# Side-chain swaps in a minibinder against histidine kinase

The target is a histidine kinase, or possibly one domain of it.

Target sequence: MNAATLEEATEIGGVITDPQPVDFHRLGLAGCIDRLTAPLRRQGACVHWETPHHGLEISASCATLLYKSAQIALSNTFKHAHATDVTVRLSPVFHGIRLTVADNGTGFGSQSGNPSGQGEALGPANADGGRPGLGIISAAVQEAGGTVAIDSDPGSGTAVTITIPLD

Starting binder: SERLFFEPGREGDLPVFIYYYREGDTRDYFVYYGDRETGELREPREISRREFRRLRRRLERLRRR

The predicted pose of the binder on its target:
């Protein structure tokens, strides 16, 4: 066992938590997000950064919102997806910045196979597919003037895409 | 009001990021690379403004190929 590895991000109560404070000066936005991928890598997932070559300057508050969004998306992937591959992309888009966190895991959606069939596969406490943080991301992003798209189907993985407008 | 610039890129099959952190009139510039085996982003290295501009131009040229 290696006590020195206690400095890495770990899952606590369903949320990936970095014991080091968020420091965009030292690590940049991508560096801070990459620290959150450590528990996924320890589970054996391959984490890929997609790197479209486009530069962009953003505010620290925008960076904080993107970081918190990545934290929730990666935590959900860690808890639920059983993914072998996770992709993180940060890219400029028309009048904004976009973060995508995509996994090739189990996905979620309505559950079928019940003969009475039409009840909710997930109870009211699981209206977001058992991933309650996604509602919190959506509300915070909408308050910033942005959008959240969640694309998930059983067996097809999940992609969470957050777009935040430029100041 | 603090601001971050970031520019992802690639040297061959390795991801690379250059970024700066701006606070008022001060900018600090950095570069880091992905680890070939794990894909983790390595510890950022502080660089000069001149080196930042050179790397940015090099990454742009590599992308055009």
């Amino acid at each position: 066992m290696n006590a020195a590895t206690l400095e890495e991000a770990t899952e606590i109560g369903g949320v990936i938590t970095d014991p080091q404070p968020v420091d965009f000066h030292r690590l940049g936005l991508a560096g801070c997000i990459d620290r959150l991928t450590a528990p996924l890598r320890r589970q054996g997932a391959c984490v890929h950064w997609e790197t479209p070559h486009h530069g962009l300057e953003i505010s620290a508050s925008c960076a904080t919102l993107l970081y918190k969004s990545a934290q929730i998306a990666l935590s959900n992937t860690f808890k639920h997806a059983h993914a072998t591959d996770v992709t993180v992309r940060l890219s400029p888009v028309f009048h904004g910045i976009r973060l995508t966190v995509a996994d090739n895991g189990t996905g979620f959606g309505s559950q079928s196979g019940n003969p009475s069939g039409q009840g909710e596969a997930l109870g009211p406490a699981n209206a977001d597919g058992g991933r309650p943080g996604l509602g919190i991301i959506s509300a915070a992003v909408q308050e910033a003037g942005g959008t959240v798209a969640i694309d998930s189907d059983p067996g097809s993985g999940t992609a969470v895409t957050i777009t935040i407008p430029l100041d | 009001s603090e601001r971050l610039f970031f520019e992802p890129g690639r040297e061959g099959d390795l991801p690379v990021f250059i970024y700066y952190y701006r606070e008022g009139d001060t900018r600090d510039y950095f570069v880091y690379y992905g680890d070939r085996e794990t894909g983790e982003l390595r510890e950022p290295r502080e660089i000069s403004r001149r080196e930042f501009r050179r790397l940015r131009r090099r990454l742009e040229r590599l992308r055009r190929r």

All structures and changes in binding described here are computed predictions, not measurements.

## Y19F and R63A

Problem: What follows from Y19F in the binder's second strand and R63A in its helix?

Solution: The mutant ranks far worse and is dropped. Binder Tyr19 hydrogen-bonds to the target backbone from His25 to Gly28; phenylalanine packs there but lacks the necessary hydroxyl. Ala63, like the arginine, touches target His53. Neither swap can take sole blame.

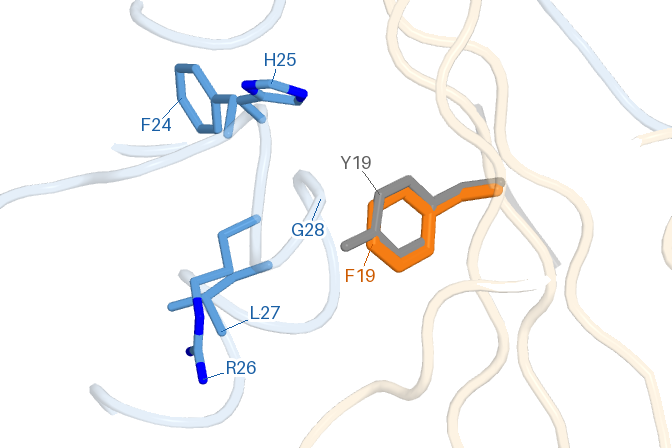
Y19F beside target Phe24 to Gly28, with the old side chain gray, the new one orange and target residues blue. Throughout, dashed lines are the polar contacts of just the one model drawn; the text follows the consensus of the predictions, so the two can differ.

## E7Q and E40R

Problem: Does replacing two glutamates help, through E7Q in the first strand and E40R in a loop?

Solution: This is a better predicted binder and becomes the parent sequence. Gln7 hydrogen-bonds to the backbone of target His53. Arg40 gains a salt bridge to target Glu8, despite lying near the target's positive Arg35 and Arg41. Either swap could be responsible.

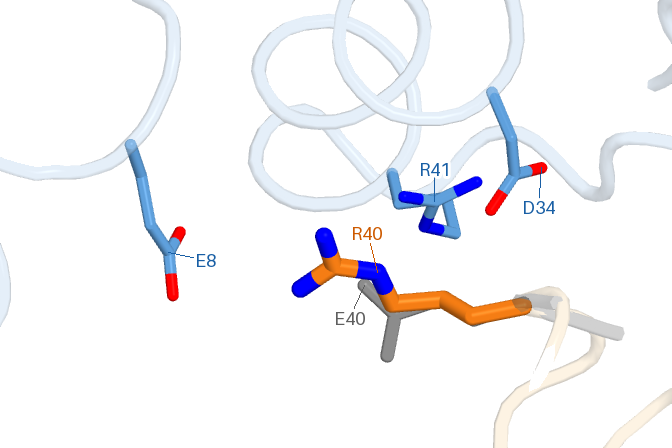
E40R with target Glu8, Asp34 and Arg41.

## G9V and L55V

Problem: How does the binder fare with G9V in the first strand and L55V in the helix?

Solution: The modelled interaction gets much weaker, so the parent sequence stays. Binder Gly9 makes a backbone hydrogen bond to target Thr51, whereas valine only grazes that region, perhaps because its branched side chain fits poorly. Binder position 55 has no lasting target contact either way.

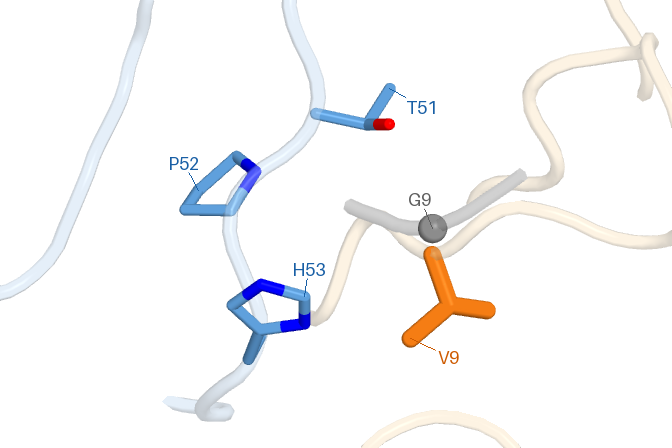
G9V with target Thr51, Pro52 and His53.

## P15R

Problem: What does P15R, in the second strand, do alone?

Solution: It ranks far worse and is set aside. Binder Pro15 rests against target Trp49, and with arginine the binder cannot be placed reliably. Proline's rigidity may matter in this parent sequence.

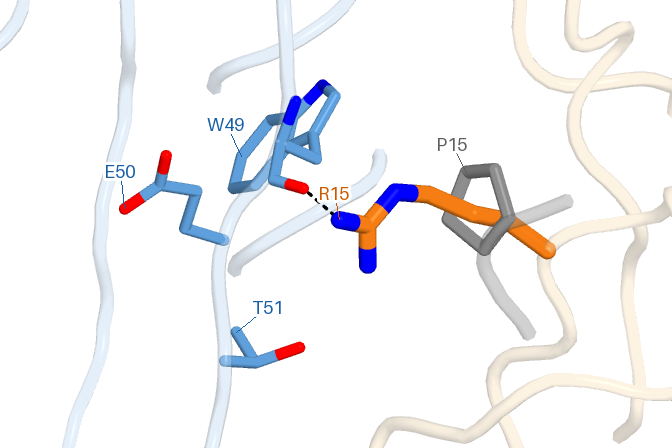
P15R with target Trp49, Glu50 and Thr51.

## Q7R and L62Y

Problem: What happens when Q7R in the first strand accompanies L62Y in the helix?

Solution: By the model, this mutant is much less likely to bind, and it is discarded. Binder Gln7 bonds to the backbone of target His53, a residue that binder Leu62 only brushes. The mutant has no dependable placement, so contacts cannot explain the result.

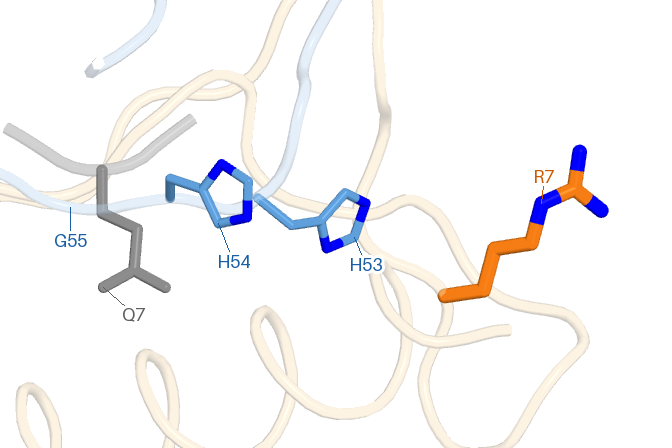
Q7R laid onto the parent's pose, with target His53, His54 and Gly55.

## Q7N and Y19Q

Problem: How do the strand swaps Q7N and Y19Q compare with the parent sequence?

Solution: They are far inferior by the score and are not kept. The binder's position becomes uncertain. Both new side chains can hydrogen-bond, but being shorter, they may miss the target backbone at His53 and at His25 to Gly28.

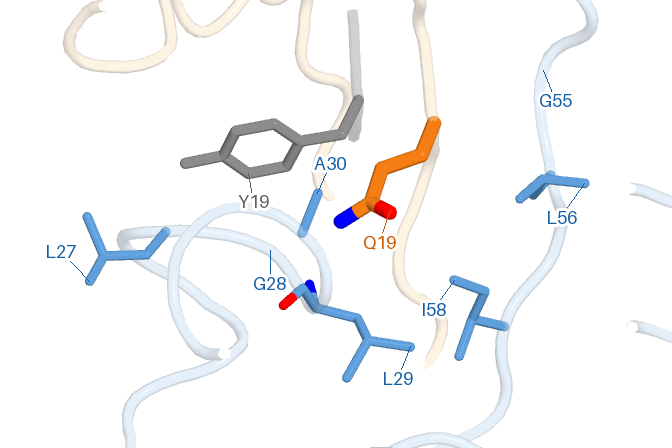
Y19Q with target Leu27 to Ala30, Gly55, Leu56 and Ile58.

## Y19F

Problem: What is the effect of Y19F by itself?

Solution: The mutant is a poorer predicted binder, so tyrosine stays. Phenylalanine lies against target Arg26, Leu27 and Gly28 without bonding to their backbone, which suggests that the hydroxyl helps this parent sequence.

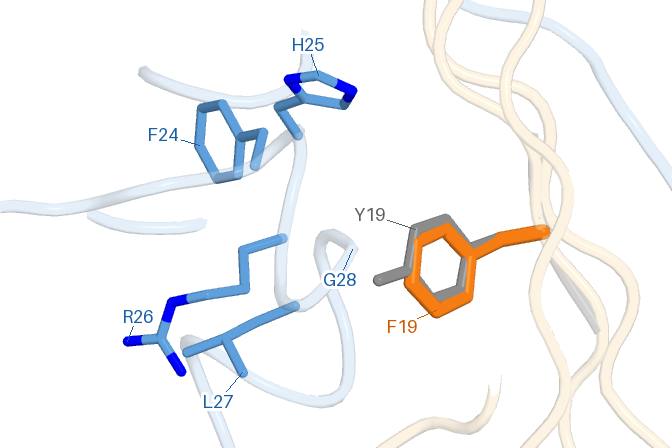
Y19F with target Phe24 to Gly28.

## R3D and L4S

Problem: What do R3D and L4S do at the start of the first strand?

Solution: The pair ranks far worse and is rejected. Binder Arg3 forms a salt bridge with target Glu57, and binder Leu4 nestles against target Phe24 and Leu29. No reliable arrangement emerges for the mutant; charge repulsion and lost hydrophobic packing are both plausible causes.

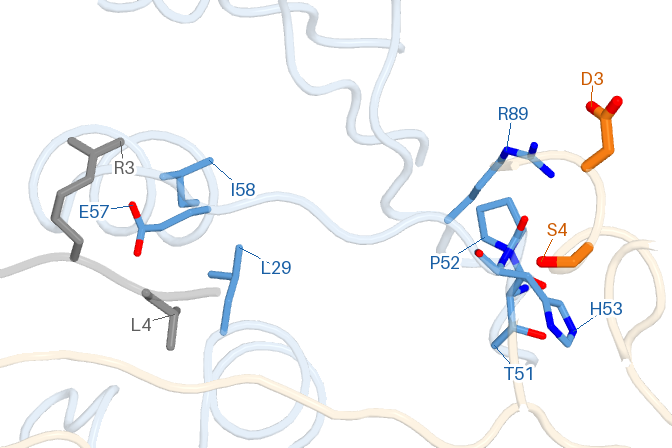
R3D and L4S laid onto the parent's pose, with target residues including Leu29, Glu57 and Ile58.

## P8S, P15R and R22Q

Problem: What comes of combining P8S in the first strand with P15R and R22Q in the second?

Solution: The modelled interaction gets stronger, and all three enter the parent sequence. Where Pro8 only packs, Ser8 hydrogen-bonds to target Thr51 and Pro52. Arg15 bonds to the backbone of target Trp49, while Gln22 gives up a salt bridge to target Glu57. Binder Phe6 also packs more widely. Since P15R alone ranks far worse, its effect apparently depends on its companions.

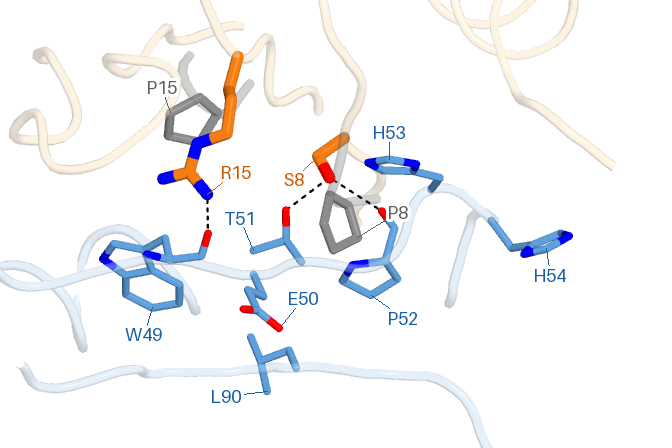
P8S and P15R with target Trp49 to His54 and Leu90.

## S8F and E37R

Problem: How does S8F in the first strand fare alongside the loop swap E37R?

Solution: The result is a much poorer predicted binder and is dropped. Phe8 touches target Ala30 and Thr51 but loses serine's hydrogen bonds. Binder position 37 makes no persistent target contact, so S8F is the likelier cause, though it is not isolated.

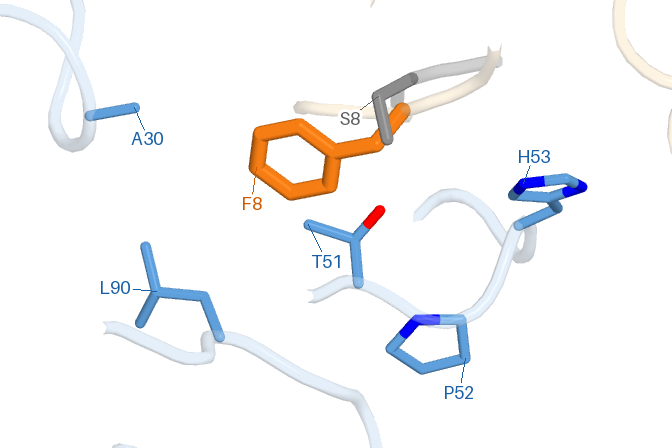
S8F with target Ala30, Thr51 to His53 and Leu90.

## T26V

Problem: Does T26V, in the third strand, change anything?

Solution: It ranks about the same, and the parent sequence stands. Neither threonine nor the similarly shaped valine holds a contact with the target.

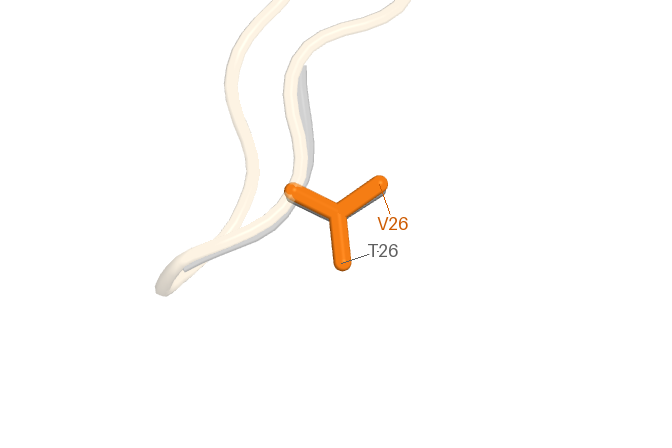
T26V, with no target residue near enough to draw.

## R42S

Problem: What does removing a loop charge with R42S do?

Solution: Predicted binding is essentially unchanged, and the swap is not adopted. Neither side chain steadily engages the target. Binder Glu43 loses its salt bridge to target Arg26, apparently at little cost.

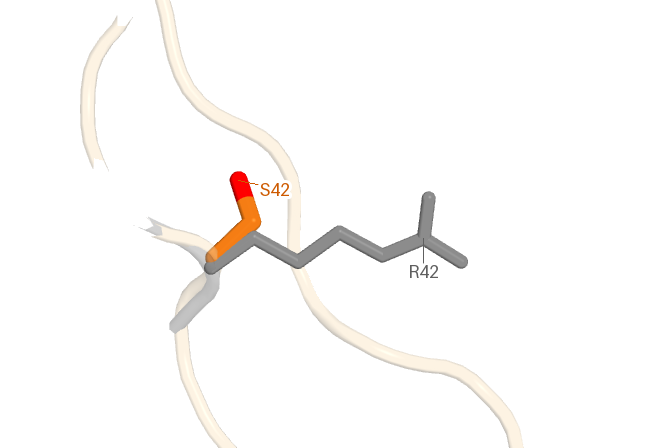
R42S, with no target residue within drawing range.

## F6W, S8F and R15W

Problem: How do the bulky strand swaps F6W, S8F and R15W fare together?

Solution: The mutant is far inferior by the score and is discarded. Trp6 occupies much the same hydrophobic patch as Phe6, around target Leu29, Ile58 and Ile97. Phe8 loses the bonds to target Thr51 and Pro52, and Trp15 loses hold of target Trp49. Bulk seems a poor substitute for those hydrogen bonds.

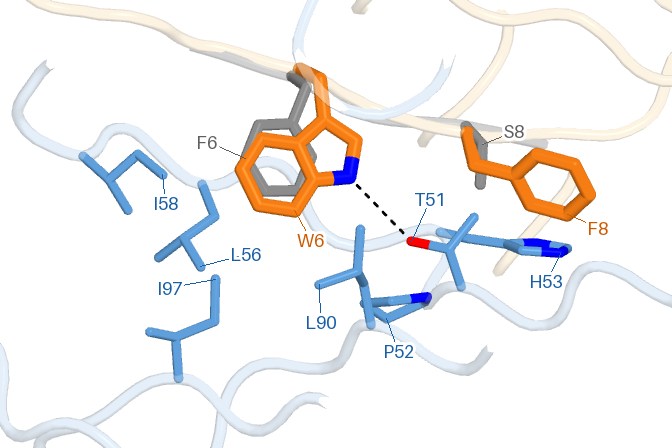
F6W and S8F with target Thr51 to His53, Leu56, Ile58, Leu90 and Ile97.

## D28N and Y32V

Problem: What follows from D28N and Y32V in the third strand?

Solution: Binding is less likely, by the model, so neither is kept. Asn28 preserves aspartate's hydrogen bond to target His25, while Val32 loses tyrosine's light contact with target Leu27, Ala30 and Gly31. Binder Tyr19 also loses some bonds to the target backbone, so the cost may be indirect.

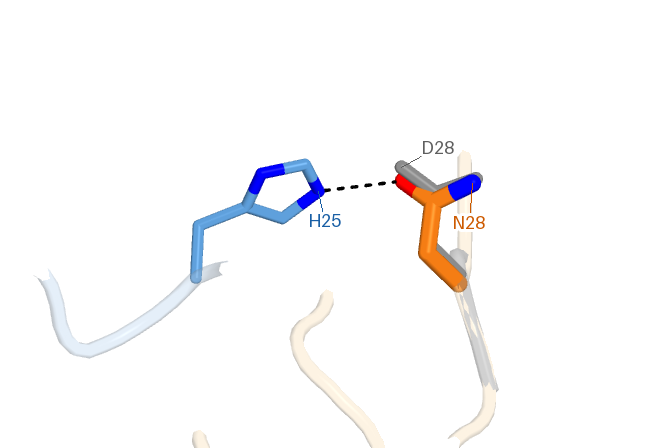
D28N with target His25.

## R3K

Problem: What does the charge-preserving R3K do in the first strand?

Solution: It ranks about level with the parent sequence, which stays. Lysine still lies against target Glu57 but lacks arginine's salt bridge, suggesting that this bridge is dispensable.

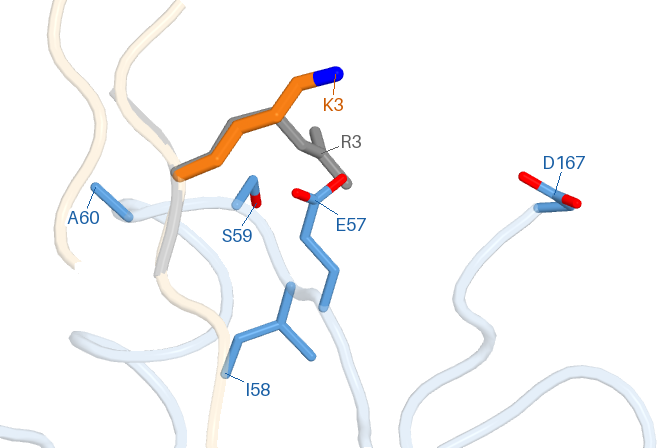
R3K with target Glu57 to Ala60 and Asp167.

## Y32H

Problem: How does Y32H, in the third strand, compare?

Solution: It ranks better and becomes the parent sequence. Like tyrosine, histidine only skims target Leu27 and Gly31, while binder Arg40 gains packing against target Asp34. A smaller polar ring may fit more comfortably, but the contacts leave the gain largely unexplained.

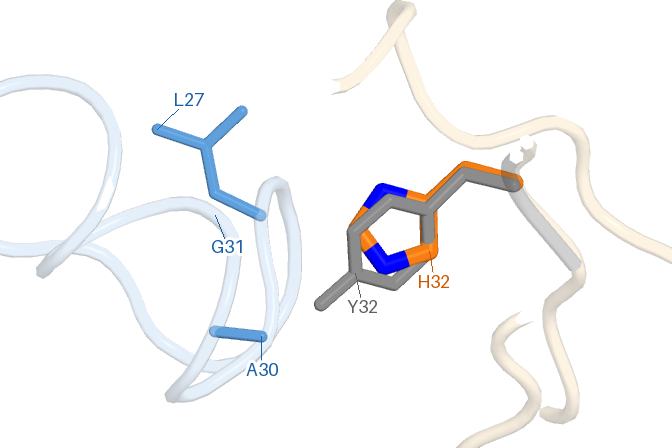
Y32H with target Leu27, Ala30 and Gly31.

## Y19F and R42S

Problem: What happens when this parent sequence takes both Y19F and R42S?

Solution: The modelled interaction stays about as strong, and neither swap is carried forward. Phe19 again loses the hydrogen bonds to the target backbone, and Ser42 makes no lasting contact. Extra packing by binder Leu4 and Phe6 may compensate; the hydroxyl's value seems to depend on context.

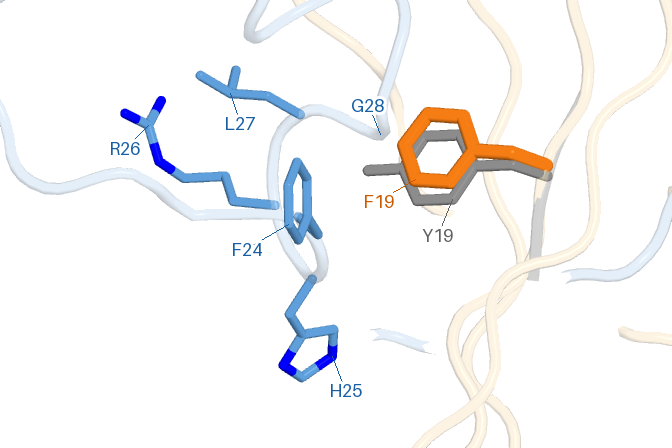
Y19F beside target Phe24 to Gly28.

## What the target wants from a binder

The best design carries E7Q, P8S, P15R, R22Q, Y32H and E40R. It ranks far better than the start, with a confidently predicted interface.

Final binder: SERLFFQSGREGDLRVFIYYYQEGDTRDYFVHYGDRETGRLREPREISRREFRRLRRRLERLRRR

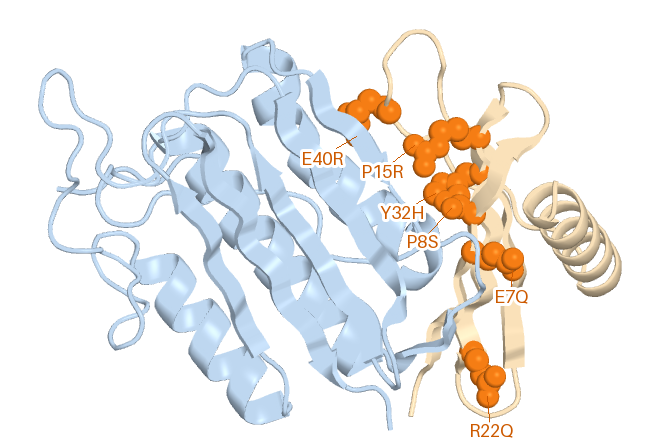
The final complex, with the target pale blue, the binder pale orange and side chains that differ from the start as orange spheres.

The predictions favor a first strand that pairs with the target backbone at Leu56 and Ile58, with hydrophobic binder Leu4 and Phe6 covering the patch around target Leu29. Beside it they favor hydrogen-bonding side chains: binder Gln7, Ser8 and Arg15 meet the target between Trp49 and His53, although each is adopted only in combination.

Binder Tyr19 is the safest modelled choice against target His25 to Gly28, and histidine outranks tyrosine at binder position 32. Binder Arg40 ends up in a salt bridge with target Asp34, while target Glu57 pairs with binder Arg3 and Arg27.

The predictions disfavor combinations that put phenylalanine at binder position 8, valine at 9 or 32, or an acid at 3 with a small polar residue at 4, as well as P15R alone. They are largely indifferent to the swaps tried at binder positions 26 and 42, which make no steady contact with the target.